Student: How does a binder grip a helical surface where charged arginines and carboxylates sit among greasy methionines and valines? The target is a bacterial TfoX C-terminal domain-containing protein.

Target sequence: MRDKSAHLGSCIEKETAMLNIGPTSRTWLAEVGIATVEDLRRAGVVTVWRMVKERQPKATLNLLWGLEGAATGRDWRAIDTARKAELKQAALRM

Starting nanobody: DVQLVESGGGLVQPGGSLRLSCAASESISSINMIAWYRQGPGEQRELVAVIIFNGATLYADSVKGRFTISRDNAKNMVYLLMSNLRPEDTAVYYCNRDGKEPWGQGTQVTVSS

The predicted pose of the binder on its target:
């Protein structure tokens, strides 16, 4: 068994190409069964964020932006203010 | 394309329990998300619970700890087990994919005080 610094949270998992998503957030996504961009697109960005937030109070809206960027193939900084407002409103409505 | 039919509603006393059923016309294992919604008198339809393709779930804050969504792929069914029901839970309940048209007829749940 590999030590905890080397295994599943590093470069090997980047083969899924989840742009904007760091190792900690990928661990959180795995806990809700989201391993790939396709999984994320199937479940929906807001739904996935809410599932993570429910289990991980440290999750913030920055993750929501990152998930949107990953699902659409964009840097999160390219997501305009109107779209961010829509995502935030959808996420907080539940 | 896919048809979802709600059933299992009824009249229950406060504190009671009820299980709603959602029958799918095709395999639910191929469906990305199924959710329960509800609409109370004079209210907008609101999300209640979600189950996605991998079995992960999400609940509205108002029902968390009282309601349980589950799926049975062999029976092509999704369920909503409602416990400790309150008068505020009175609504027509709908199952739907992705919150989009068309909506079914729903199933009425009435919690009488």
């Amino acid at each position: 068994m590999r030590d905890k610094s080397a295994h599943l949270g590093s470069c090997i998992e980047k083969e899924t190409a989840m742009l904007n998503i760091g190792p900690t957030s990928r661990t959180w996504l795995a806990e809700v069964g989201i391993a790939t961009v396709e999984d994320l697109r199937r479940a929906g960005v807001v739904t996935v964020w809410r599932m993570v937030k429910e289990r991980q109070p440290k999750a913030t809206l920055n993750l929501l932006w990152g998930l949107e960027g990953a699902a659409t193939g964009r840097d999160w900084r390219a997501i305009d203010t109107a779209r961010k407002a829509e995502l935030k409103q959808a996420a907080l409505r539940m | 394309d896919v048809q979802l039919v709600e059933s299992g509603g009824g009249l229950v006393q406060p504190g009671g329990s009820l299980r709603l059923s959602c029958a799918a016309s095709e395999s639910i294992s191929s469906i990305n998300m199924i959710a329960w919604y509800r609409q109370g008198p004079g209210e907008q339809r609101e999300l209640v619970a979600v189950i996605i393709f991998n079995g992960a779930t999400l609940y509205a804050d108002s029902v968390k700890g009282r309601f349980t969504i589950s799926r049975d792929n062999a029976k092509n069914m999704v369920y909503l087990l409602m416990s400790n029901l309150r008068p505020e839970d009175t609504a027509v309940y709908y199952c739907n994919r992705d919150g989009k048209e068309p909506w079914g007829q729903g199933t009425q749940v009435t919690v009488s005080s």

Tutor: It has to cover the greasy parts without leaving polar groups buried and unpartnered. The structures and binding effects here all come from computation, not measurement. Numbering runs sequentially along each chain, without an antibody scheme, and every replacement is in the nanobody.

Student: What happens with threonine in place of Asn32 and tyrosine in place of Ile52?

Tutor: A large predicted loss, with no reliable pose. In the starting design, Asn32 in CDR1 hydrogen-bonds to the target's Arg42, and Ile52 in CDR2 rests on its Ala43 and Met51. Tyrosine may be too bulky there.

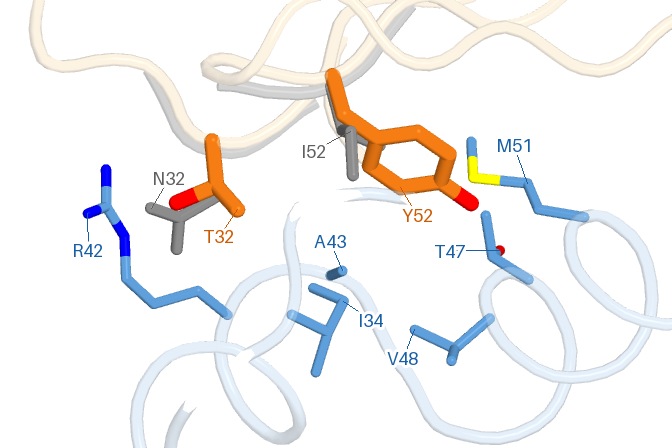
Tyr52 and Thr32 overlaid on the earlier pose near the target's Arg42, Ala43 and Met51, with old side chains gray, new ones orange and target residues blue. Each close-up shows one of several predicted models, with close polar atoms joined by dashes; the discussion ignores those that don't recur across predictions.

Student: And isoleucine in place of Val50, serine for Leu58, glutamine for Gly99 and serine for Lys100?

Tutor: The modelled interaction gets stronger, and this becomes the working design. In CDR3, Gln99 reaches where glycine cannot, hydrogen-bonding to the target's backbone at Ala90 and Met94 and lying against Arg93 and Met94. Ile50 gains the target's Met51, while Ser58 keeps only that contact and Ser100 has no steady partner. The added contacts may outweigh those lost, but the credit is shared.

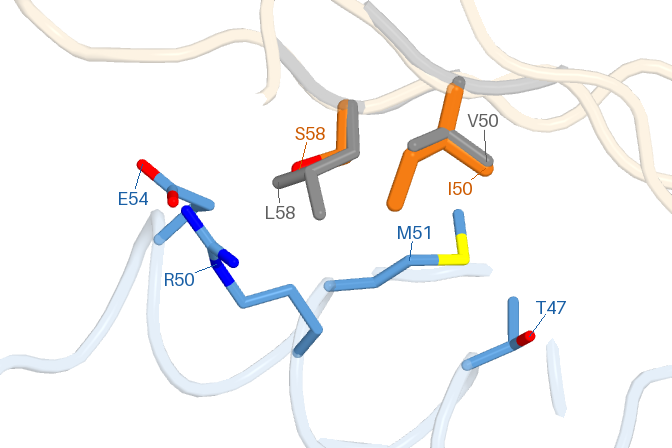
Ser58 and Ile50 near the target's Arg50 and Met51, with the old binder overlaid on the new pose.

Student: What about phenylalanine in place of Tyr59 and leucine in place of Asp98?

Tutor: The modelled interaction weakens. Position 59 skims the target's Glu54 either way, and Leu98 adds packing on its Val46 and Met94, so the contacts don't explain the result.

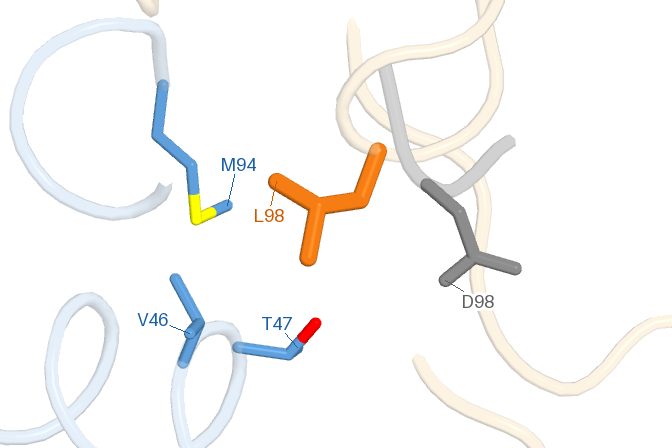
Leu98 with the target's Val46, Thr47 and Met94.

Student: Suppose serine replaces Asn32, tyrosine Phe53, threonine Ala56 and tyrosine Gln99?

Tutor: The predicted loss is large, and no dependable pose emerges. Phe53, in CDR2, normally lies across the target's Asp39, Arg42 and Ala43. Altering it along with two hydrogen-bonding residues may disturb too many supports.

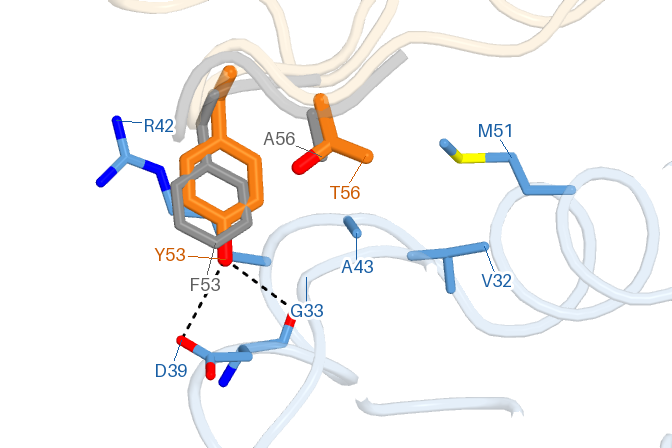
Tyr53 and Thr56 near the target's Val32, Asp39, Arg42 and Ala43.

Student: Tyrosine in place of Ser58, with aspartate in place of Gln99?

Tutor: That gives a predicted loss. Tyr58 spreads over the target's Arg50, Met51 and Glu54, but Asp99 holds no steady contact, and Ile50 slips off the target's Met51. Aspartate is probably too short to do glutamine's job.

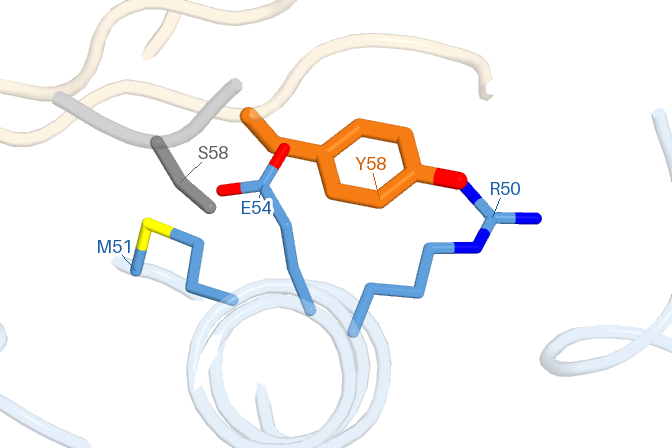
Tyr58 with the target's Arg50, Met51 and Glu54.

Student: How about leucine in place of Phe53, aspartate for Asn54, glutamine for Ala56 and glycine for Asp98?

Tutor: The modelled interaction is much weaker, and the pose is uncertain. The ring is gone, and so is the Asn54 amide that bonds to the target's Gly33 backbone. Aspartate cannot donate a hydrogen bond, which may contribute.

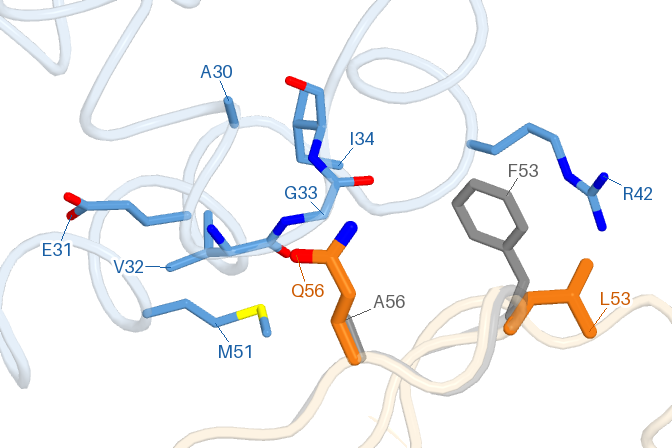
Leu53 and Gln56 overlaid on the earlier pose near the target's Val32, Gly33 and Arg42.

Student: Histidine in place of Tyr59 and serine in place of Glu101?

Tutor: A predicted gain, and both enter the working design. His59 only brushes the target's Glu54, as tyrosine does, and position 101 has no steady contact before or after. Direct contacts offer no explanation.

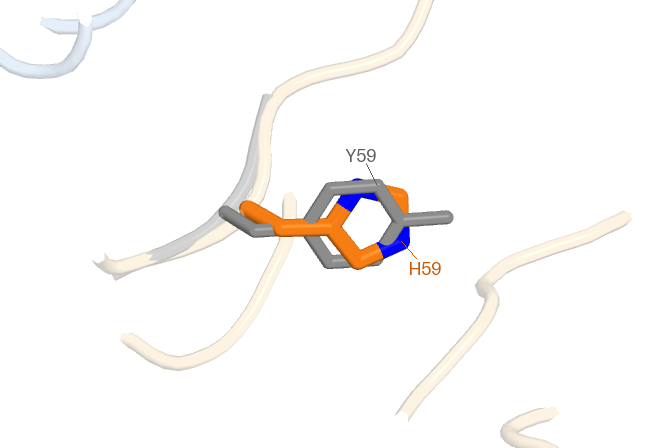
His59, with no target residue close enough to draw.

Student: What does alanine in place of Met33 do, with isoleucine in place of Ser58?

Tutor: The modelled interaction is about unchanged, so neither is kept. Ala33 still meets the target's Thr47, and Ile58 extends from its Met51 to Glu54 and Arg55. The binder's Lys64 loses a backbone hydrogen bond with the target's Glu54, perhaps offsetting that packing.

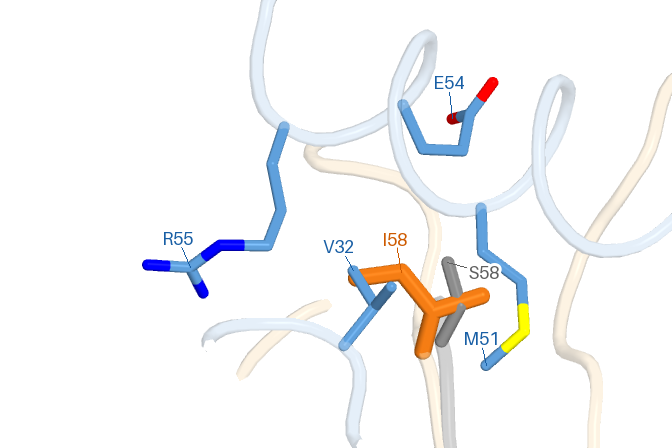
Ile58 with the target's Met51, Glu54 and Arg55.

Student: Glycine in place of Asn32, valine for Ile50, glutamate for Gln99 and asparagine for Ser100?

Tutor: The predicted loss is large. Gly32 gives up hydrogen bonds to the target's Arg42, and Val50 falls short of its Met51. Glu99 forms a salt bridge with the target's Arg93 but loses glutamine's backbone bonds and packing. Charge pairing apparently does not make up for all that.

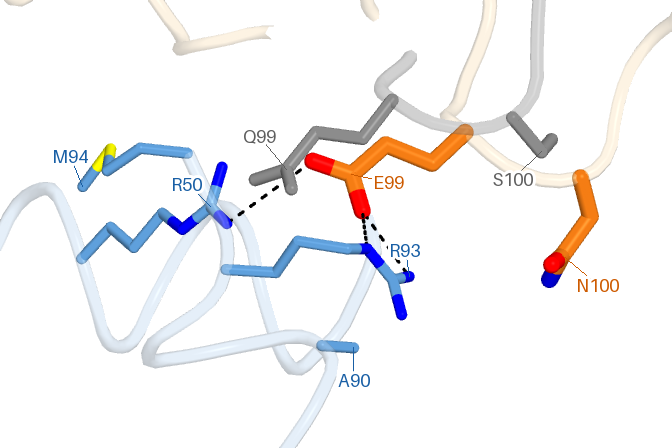
Glu99 and Asn100 near the target's Ala90, Arg93 and Met94.

Student: And arginine in place of Phe53, serine for Thr57, threonine for Ser58 and tyrosine for Gln99?

Tutor: The modelled interaction gets far weaker, with no trustworthy placement. Arginine would bring positive charge beside the target's Arg42, and tyrosine lacks the amide that bonds to its backbone. Either could hurt.

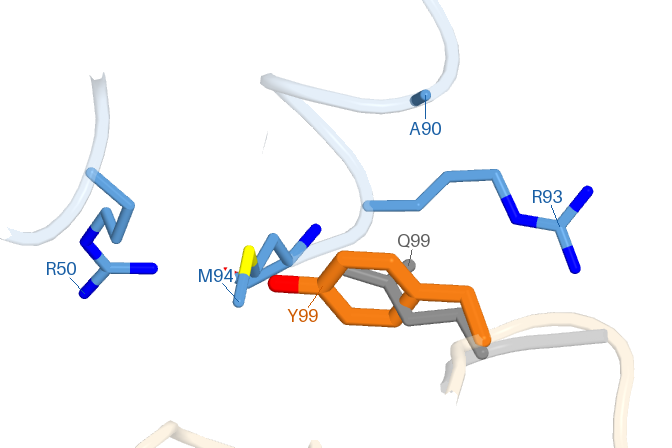
Tyr99 overlaid on the earlier pose near the target's Ala90, Arg93 and Met94.

Student: What of glycine in place of Asn32, valine for Ile50, alanine for Ser58 and serine for Gln99?

Tutor: Again a large predicted loss. Ala58 keeps the target's Met51, but Val50 only grazes it, Gly32 hardly meets its Arg42, and Ser99 has no steady partner. Shortening so many side chains probably leaves the surface poorly covered.

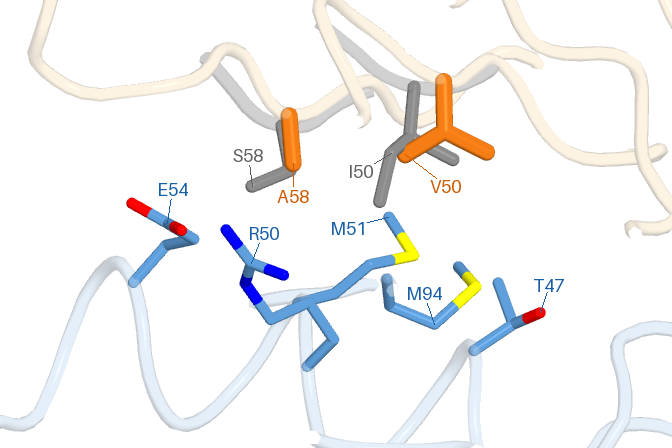
Val50 and Ala58 near the target's Thr47, Arg50 and Met51.

Student: Leucine in place of both Phe53 and Asn54?

Tutor: The modelled interaction weakens sharply, and no pose can be relied on. Leucine offers neither a flat face for the target's Arg42 nor a hydrogen bond for its Gly33. At least one of these neighbouring binder residues seems important.

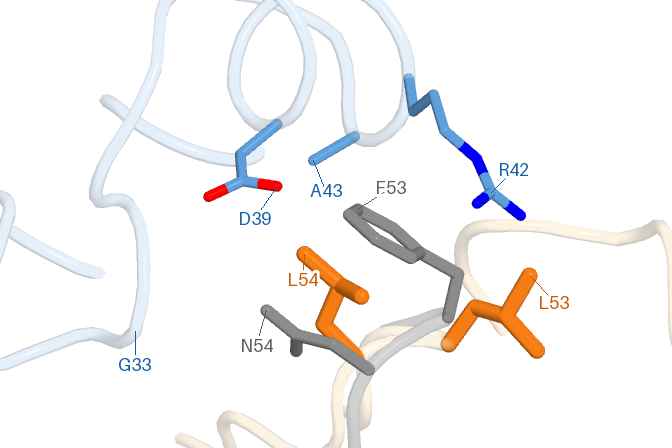
Leu53 and Leu54 overlaid on the earlier pose near the target's Gly33, Asp39 and Arg42.

Student: Tyrosine in place of Phe53, with valine in place of Thr57?

Tutor: A predicted loss. Tyr53 stays on the target's Arg42 and Ala43 and trades packing on Asp39 for a hydrogen bond, while position 57 remains marginal. The new bond may not repay the cost of stripping water from its partners, though valine could also be responsible.

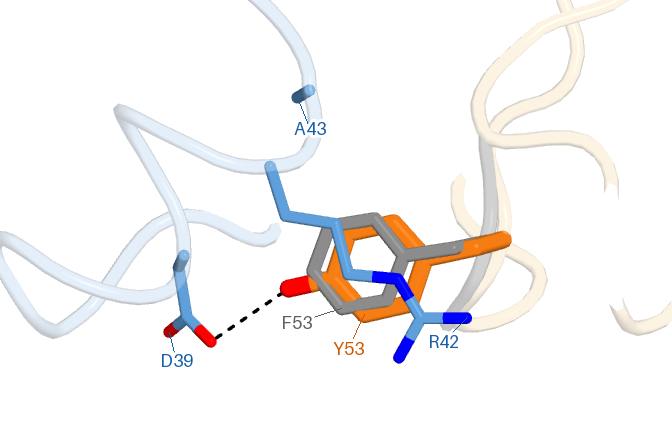
Tyr53 with the target's Asp39, Arg42 and Ala43.

Student: Now glycine in place of Asn32, alanine for Met33, and valine for both Ile34 and Ser58?

Tutor: The modelled interaction strengthens, and all four join the working design. Val58 covers the target's Met51, Glu54 and Arg55, whose carbon stems can suit a nonpolar group. Ala33 makes only light contact and Val34 nothing steady. Gly32 drops asparagine's bonds to the target's Arg42, but the binder's Ser29 backbone picks one up, perhaps because CDR1 resettles. So glycine is tolerated here, and the earlier Gly32 mutants may suffer more from losing Ile50 and Gln99.

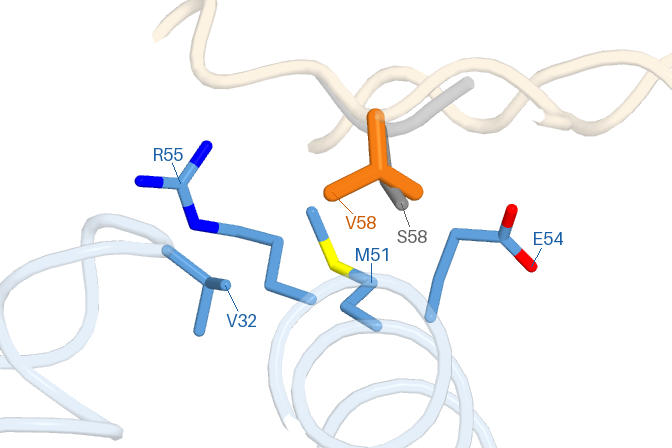
Val58 with the target's Met51, Glu54 and Arg55.

Student: Leucine in place of both Gly32 and Ile52, isoleucine for Val58 and asparagine for Gln99?

Tutor: A large predicted loss, without a convincing pose. Leucine might crowd CDR1 or fit the target's Ala43 and Met51 less well than isoleucine. Asparagine also shortens position 99, where glutamine now rests on the target's Val46 and Met94.

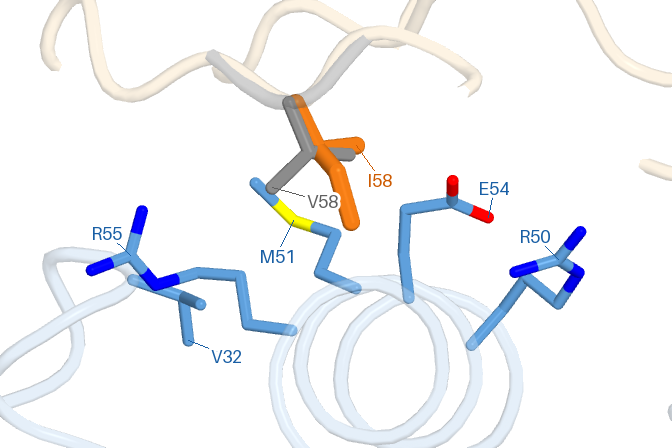
Ile58 overlaid on the earlier pose near the target's Met51, Glu54 and Arg55.

Student: And aspartate in place of Phe53, with alanine in place of Gln99?

Tutor: The modelled interaction becomes much weaker. Asp53 forms a salt bridge with the target's Arg42 but leaves its Asp39 and Ala43, and the binder's Ser29 loses its hydrogen bond. Ala99 touches the target's Arg93 and Met94 but not Val46. The lost coverage likely outweighs the charge pair.

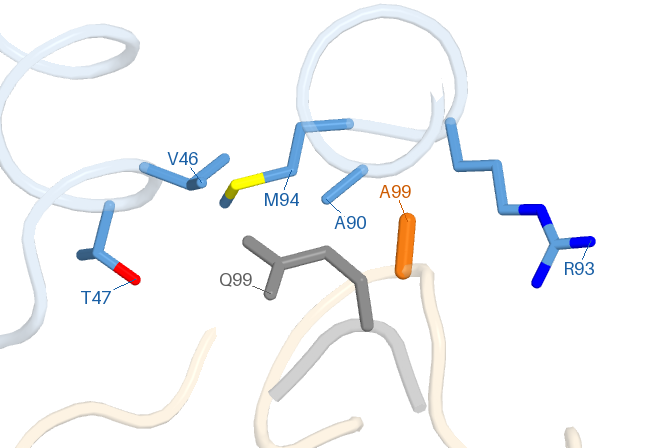
Ala99 near the target's Val46, Arg93 and Met94.

Student: Which design comes out best overall?

Tutor: The working design carrying Gly32, Ala33, Val34, Ile50, Val58, His59, Gln99, Ser100 and Ser101. It has a confidently modelled interface and a large predicted gain over the start.

Final sequence: DVQLVESGGGLVQPGGSLRLSCAASESISSIGAVAWYRQGPGEQRELVAIIIFNGATVHADSVKGRFTISRDNAKNMVYLLMSNLRPEDTAVYYCNRDQSSPWGQGTQVTVSS

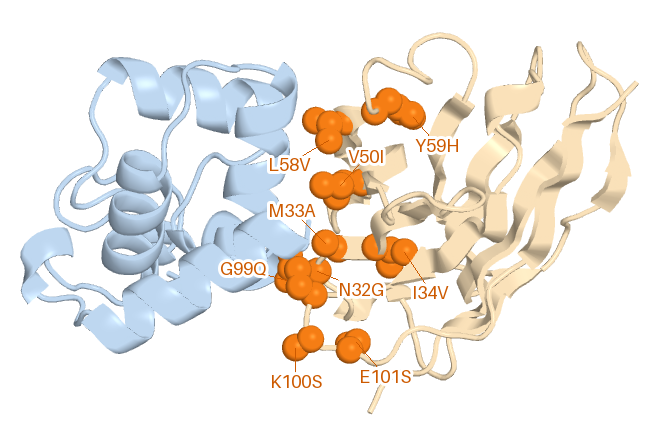
The final complex, with the target pale blue, the binder pale orange and side chains that differ from the start as orange spheres.

Student: What does this target want from a binder?

Tutor: The predictions favor a closely fitted, mostly nonpolar CDR2. Ile50, Ile52 and Val58 gather around the target's Met51, and Phe53 lays an aromatic ring across its Asp39, Arg42 and Ala43. At the edges, the Asn54 amide bonds to the target's Gly33 backbone, and the binder's Ser29 backbone to its Arg42. In CDR3, the long, neutral Gln99 reaches the target's Val46 and Met94.

They disfavor shortening Ile50 or replacing Ile52, Phe53, Asn54 or Gln99, including swaps that trade packing for a salt bridge. Since every mutant combines replacements, these preferences are inferences, and an added contact alone is no guarantee of a predicted gain.